An arginine on a loop, with an aspartate close by, stood out in this otherwise largely nonpolar site on a DUF484 family protein from Maricaulaceae. The binder was a nanobody, and both chains are numbered sequentially here, with no antibody numbering scheme. All structures and outcomes were computed, so every statement about binding is a prediction from a modelled interface.

Target sequence: MDGWTMIGIKRMRPNPVPAARETADTPDWRSAILADPSRVLADAELMNTLLGVQADTNVTDLNAAARARLQSEITLLKAANKDLLDRLRGNLAAQASAHAAVMGLMDEPSLSALDRRLAGHTATTLGLEAVRVCLEGITALPRAIAILPAAPGLKMAMMGEASECLGAPDPRLSAPIYGVQASRVASEAVIALEGRGFSGVLCLGSARRDAFRLDDAADLAHFLARVLERRLEALMER

Starting nanobody: EVQLVESGGGLVQAGGSLRLSCVASGITNWGSFSAWYRQPPGNERDWVATIGQTKTYFADSVKGRFTVSRDNAKNTLYLQMNSLEPEDTATYYCWDFPDSIWGQGTLVTVSS

Structure prediction before any mutation:
């Protein structure tokens, strides 16, 4: 939690008081005030005279206005701090979820095991409706749910030369890619996959329209894609 | 659920042409992404052509000789094969993304 940052509080702009001057019979009044300033500050009648001068009852109002401004600034800073903390907590949670999903992928011993992990735990851990991997140039994976074969050209047809596409799913591709979850997918991230011996796309389907507009959501999706590339390379070389 | 039936194969002399058809029953994604494959005798299945929404793609061995098209109203995918060579002899299959089920295909034999 950050400390408070106070911006320029100017309480003591001199406000010269046109007061009747006493004769020079007394000691230097300036020296007396400088020697014991708290004595002046504690004297309500003197302070009212100095601050209010020709104003009837405004001295107390000036202090109240200054306090109200400070309280308003504190309220604004607290709201900004809470908003920043909420954003940081959201980003940390998203990173923790991505790390947990990646750790779950590291030890899968086969394409079949990776497929089941992607279809289930990976999607749940990331808070997604579906996670799919479409690989060009493979023909069939028996009983696969998440790792889908695709003809060469699928990546170009879906995203051209881009490395990512974020937005609403293509209605013609959503059902084949996401299966029964397609009706619940309101937004998707499509990330290019490229590795030794394969090309394809990672498709992330979310029920939230704004799922991939978070500050680091695309970066986390690319991180997952890079891990998947390495896992797929290892499993497909066997 | 989806059934794919290929037709139009047969015997043709080198340099000839054939047009293959693939009719799909059930729900399919023909409008977005479809493909043709072939399996030469005694060999593995090879990719031939892909048709997406805006572009088509071809294997190098058939580029310039084959074209693909689709008719969404008839739920039919076409492969036009021109300047056929004996190496084009194969059983031809259509493919529905991401379906892993293959039909019986249609045999094309190109004689020299």

In the starting model, the binder's S32 lay against that arginine, R172, and its Q53 hydrogen-bonded to the aspartate, D170. The binder's F33, W47, Y57, W95 and F97 covered the target's stretch from P149 to A157, with F97 also reaching C134, P176 and I177. This design was the first lead.

### Mutant 1: F33L, Y57F, F97L

Against the starting design, the F33L, Y57F, F97L mutant was predicted to bind more weakly. F33 in CDR1 had rested on the target's A151, G153, L154 and A157, Y57 in CDR2 on G153 and M156, and F97 in CDR3 on C134, A150, L154, P176 and I177. The mutant could not be placed reliably, so its contacts were unknown. Losing two rings may have underfilled the interface, but no single swap could be blamed.

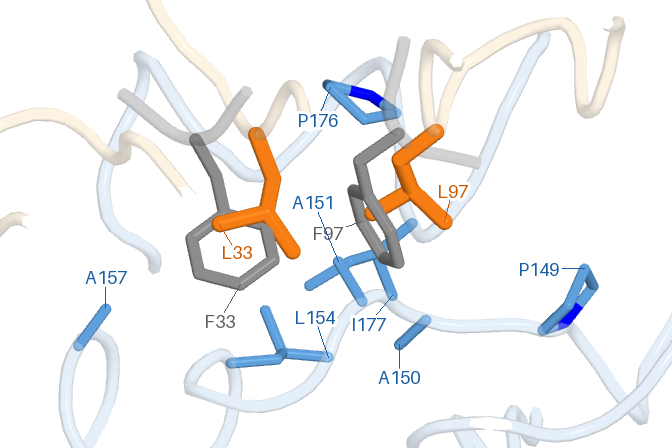
F97L and F33L near the target's A151, L154 and P176, with old side chains in gray, new ones in orange and target residues in blue. In every panel, a dashed line is a polar contact in that particular model; the description keeps to bonds found in a majority of the models.

### Mutant 2: N29F

Introducing N29F lowered the predicted affinity. N29 in CDR1 had no consistent contact with the target, and the mutant gave no trustworthy pose, so the contacts did not explain the loss.

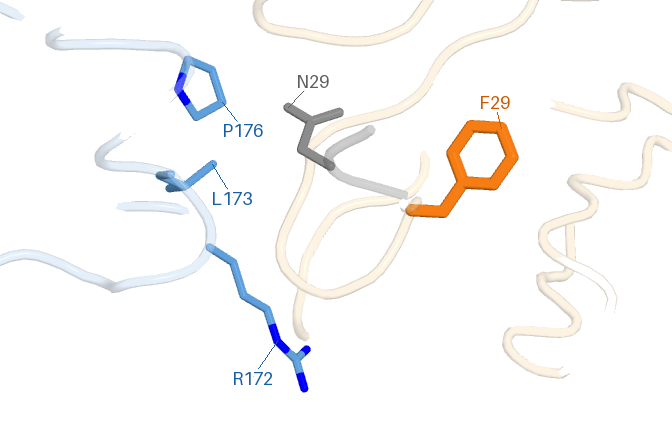
N29F, overlaid on the earlier design's pose, near the target's R172, L173 and P176.

### Mutant 3: G52F

As a result of G52F, predicted affinity increased greatly. G52 in CDR2 had made no lasting contact, whereas the new ring settled against the target's helical residues A157 and L173. The binder's F33 gave up A157 and S32 gave up L173, while F97 gained L148. The phenylalanine probably covered this nonpolar patch more fully than its neighbours had. This mutant became the current lead.

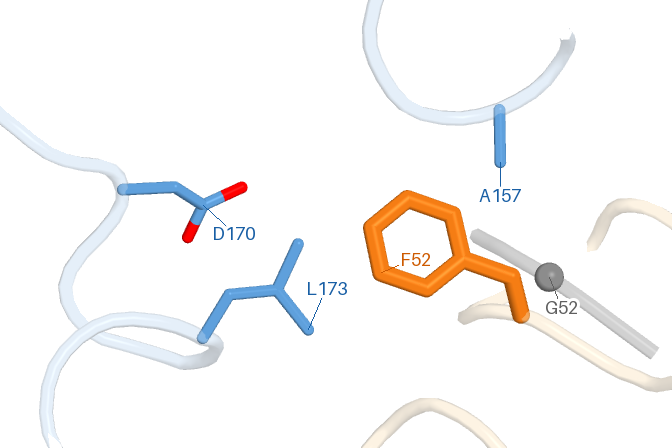
G52F beside the target's A157, D170 and L173.

### Mutant 4: F33L, F52Y, Y57K

One would expect the F33L, F52Y, Y57K mutant to bind far more weakly than the current lead. There, F33 touched the target's A151 and L154, F52 touched A157 and L173, and Y57 touched G153 and M156. No dependable pose emerged for the mutant. A smaller side chain, an added hydroxyl and a new charge could each have suited these uncharged surfaces poorly.

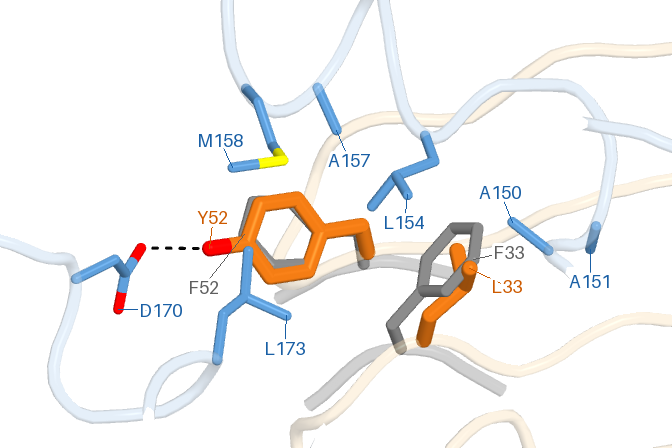
F33L and F52Y near the target's A151, L154, A157 and L173.

### Mutant 5: F33L

With F33L alone, the nanobody was predicted to bind much more weakly than the current lead. Leucine kept the contact with the target's L154 but lost A151. Being hydrophobic was apparently not enough, and the broad, flat ring was probably needed to span both residues. This swap alone could have accounted for the previous mutant's loss.

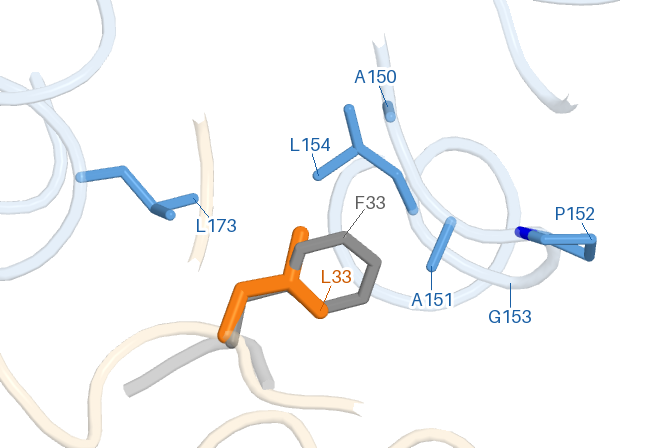
F33L beside the target's A151 and L154.

### Mutant 6: F33T

Introducing F33T sharply lowered the predicted affinity. Where phenylalanine had sat against the target's A151 and L154, threonine only grazed L154 and L173. The binder's T50 picked up A151, but S32 lost a hydrogen bond to the backbone of the target's R172. A short, partly polar side chain likely left the space underfilled.

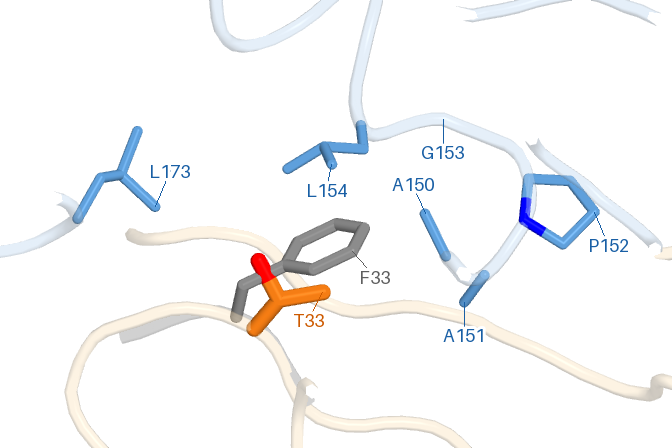
F33T near the target's A151, L154 and L173.

### Mutant 7: K55R, Y57Q, S100H

As a result of K55R, Y57Q and S100H, computed affinity fell steeply. In CDR2, K55 had only brushed the target's A157, and arginine formed a hydrogen bond to the backbone of M156. Y57 had lain firmly on G153 and M156, whereas glutamine merely skimmed those and P152. In CDR3, position 100 traded a faint contact with A140 for one with P149. Losing the tyrosine ring was the likeliest cause, though it was not tested alone.

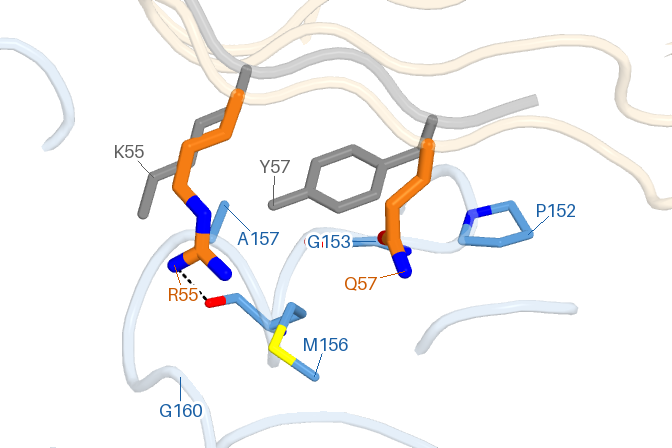
Y57Q and K55R near the target's G153, M156 and A157.

### Mutant 8: F33W, F52Y, F97W

One would expect the F33W, F52Y, F97W mutant to hold the target far less tightly than the current lead. F33 had covered the target's A151 and L154, F52 had covered A157 and L173, and F97 had nestled among C134, L148, A150, L154, P176 and I177. The mutant's position on the target was uncertain. All three side chains stayed aromatic but grew, so crowding was one possible explanation.

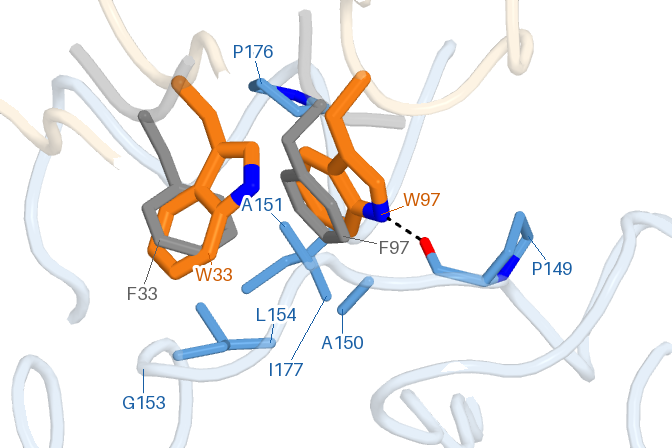
F97W and F33W near the target's A151, L154, P176 and I177.

### Mutant 9: F33M, Y57F, F97L

Set against the current lead, the F33M, Y57F, F97L mutant was predicted to bind more weakly. Methionine at 33 kept the target's L154 and lost A151, as leucine had. Phenylalanine at 57 kept G153 and M156 and added A157, while leucine at 97 retained only P176 from the ring's broad patch.

Elsewhere on the binder, T50 gained A151, W95 gained P149, and S32 lost its hydrogen bond to R172. Thinner packing at 33 and 97 probably drove the loss, although the contacts did not show why it was milder than with F33L alone.

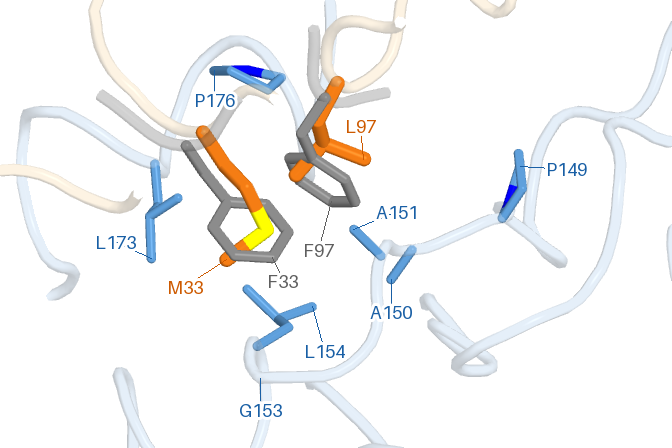
F97L and F33M near the target's A151, L154 and P176.

### Mutant 10: S32V, P98A, S100N

Introducing S32V, P98A and S100N greatly raised the predicted affinity. Valine at 32 in CDR1 gave up serine's hydrogen bond to the backbone of the target's R172, but stayed against that residue and added L173. In CDR3, P98 had leaned on L148 and P176, while alanine just brushed P176. Position 100 went from grazing A140 to sitting against P149.

The binder's F52 also gained L154, and F97 lost C134 and A150. Better nonpolar coverage around L173 may have helped, but the credit belonged to the three swaps together. All were carried forward in the new current lead.

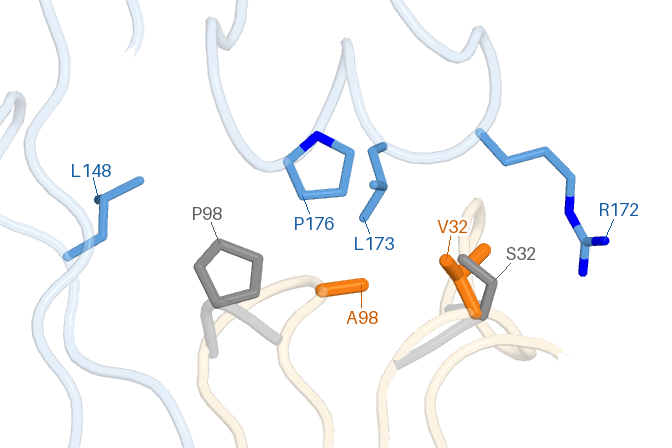
S32V and P98A near the target's L148, R172, L173 and P176.

### Mutant 11: T50I, F52L, F97N

As a result of T50I, F52L and F97N, modelled affinity dropped sharply. T50 in CDR2 had hydrogen-bonded to the backbone of the target's P152. F52 had by now covered L154, A157, M158 and L173, and F97 had covered L148, P176 and I177. No credible pose was found for the mutant. Removing a hydroxyl and two rings plausibly cost both polar and nonpolar contact.

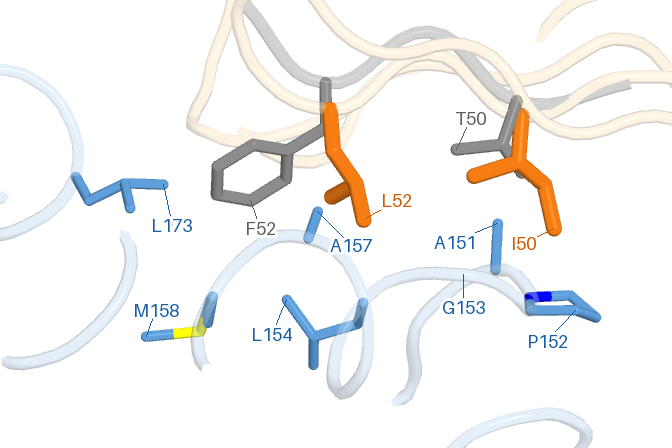
F52L and T50I, overlaid on the earlier design's pose, near the target's P152, L154, A157 and L173.

### Mutant 12: G31W, F97W, A98W

One would expect the G31W, F97W, A98W mutant to bind much more weakly than the current lead. The backbone of G31 in CDR1 had hydrogen-bonded to the target's R172, but tryptophan there made no stable contact. W97 kept P176 and I177, exchanged L148 for L173, and hydrogen-bonded to the backbone of P149. W98 reached R172, A175 and P176, which alanine had hardly approached apart from P176.

Meanwhile the binder's N29 lost P176, V32 lost L173 and the framework residue Y37 lost A151. The bulky rings seemed to win local contacts at the expense of the overall fit.

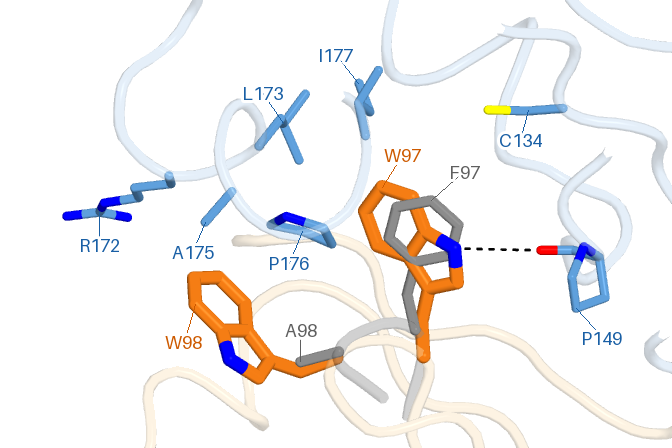
F97W and A98W near the target's P149, R172, L173 and P176.

### Mutant 13: K55M, F58Y, F97Q

The K55M, F58Y, F97Q mutant was a far weaker predicted binder than the current lead. K55 had rested on the target's A157 and hydrogen-bonded to its backbone, while F58 in CDR2 had no regular contact. The mutant could not be positioned with confidence. Methionine lacks lysine's hydrogen-bonding amine, and polar glutamine was probably a poor substitute for F97 against L148, P176 and I177.

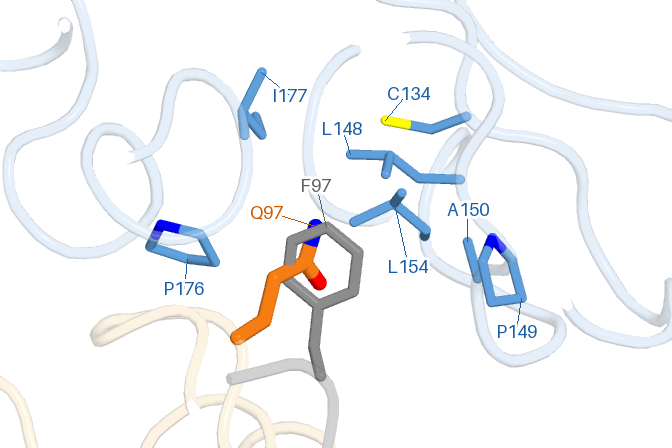
F97Q near the target's L148, P176 and I177.

### Mutant 14: N29V, F33I, Q53Y

Introducing N29V, F33I and Q53Y markedly lowered the predicted affinity. N29 had touched the target's P176, F33 had spanned A150, A151 and L154, and Q53 in CDR2 had hydrogen-bonded to D170. The mutant's pose was too uncertain to read. The loss fitted the earlier results at position 33, though the other swaps may have contributed.

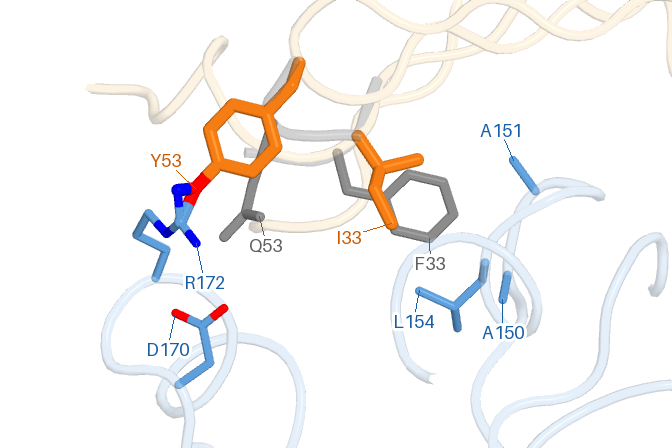
F33I and Q53Y near the target's A151, L154 and D170.

### The best design and what the predictions favored

The best design was mutant 10, carrying S32V, G52F, P98A and S100N. It had a confidently modelled interface and was predicted to bind far more tightly than the starting nanobody.

Final sequence: EVQLVESGGGLVQAGGSLRLSCVASGITNWGVFSAWYRQPPGNERDWVATIFQTKTYFADSVKGRFTVSRDNAKNTLYLQMNSLEPEDTATYYCWDFADNIWGQGTLVTVSS

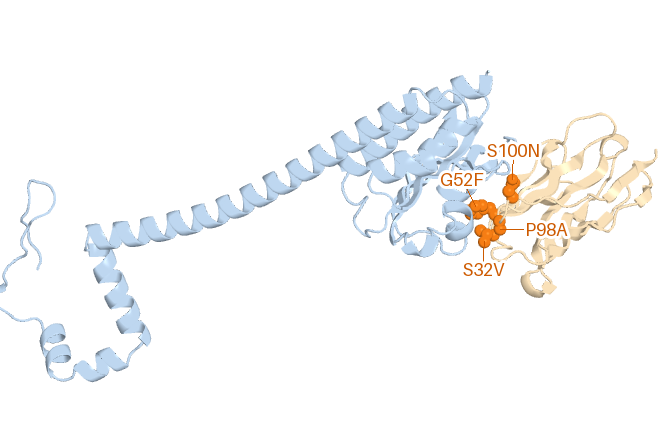
The final complex, with the target in pale blue, the binder in pale orange and the side chains that differ from the start as orange spheres.

The predictions favored well-fitted rings over the target's nonpolar surface. Single swaps gave the firmest evidence, supporting phenylalanine at binder position 33, over A151 and L154, and at 52, over A157 and L173. Combined swaps also pointed to keeping F97 against L148, P176 and I177, and a ring at 57 over G153 and M156. V32, A98 and N100 were favored as a set.

Around those rings, the best model kept hydrogen bonds from the binder's G31 to R172, Q53 to D170, T50 to the P152 backbone, and K55 and Y57 to the A157 backbone, though none was tested alone. The changes to avoid, by these predictions, were smaller or polar replacements for the rings, phenylalanine at 29, and several bulkier side chains at once, even where they made new contacts.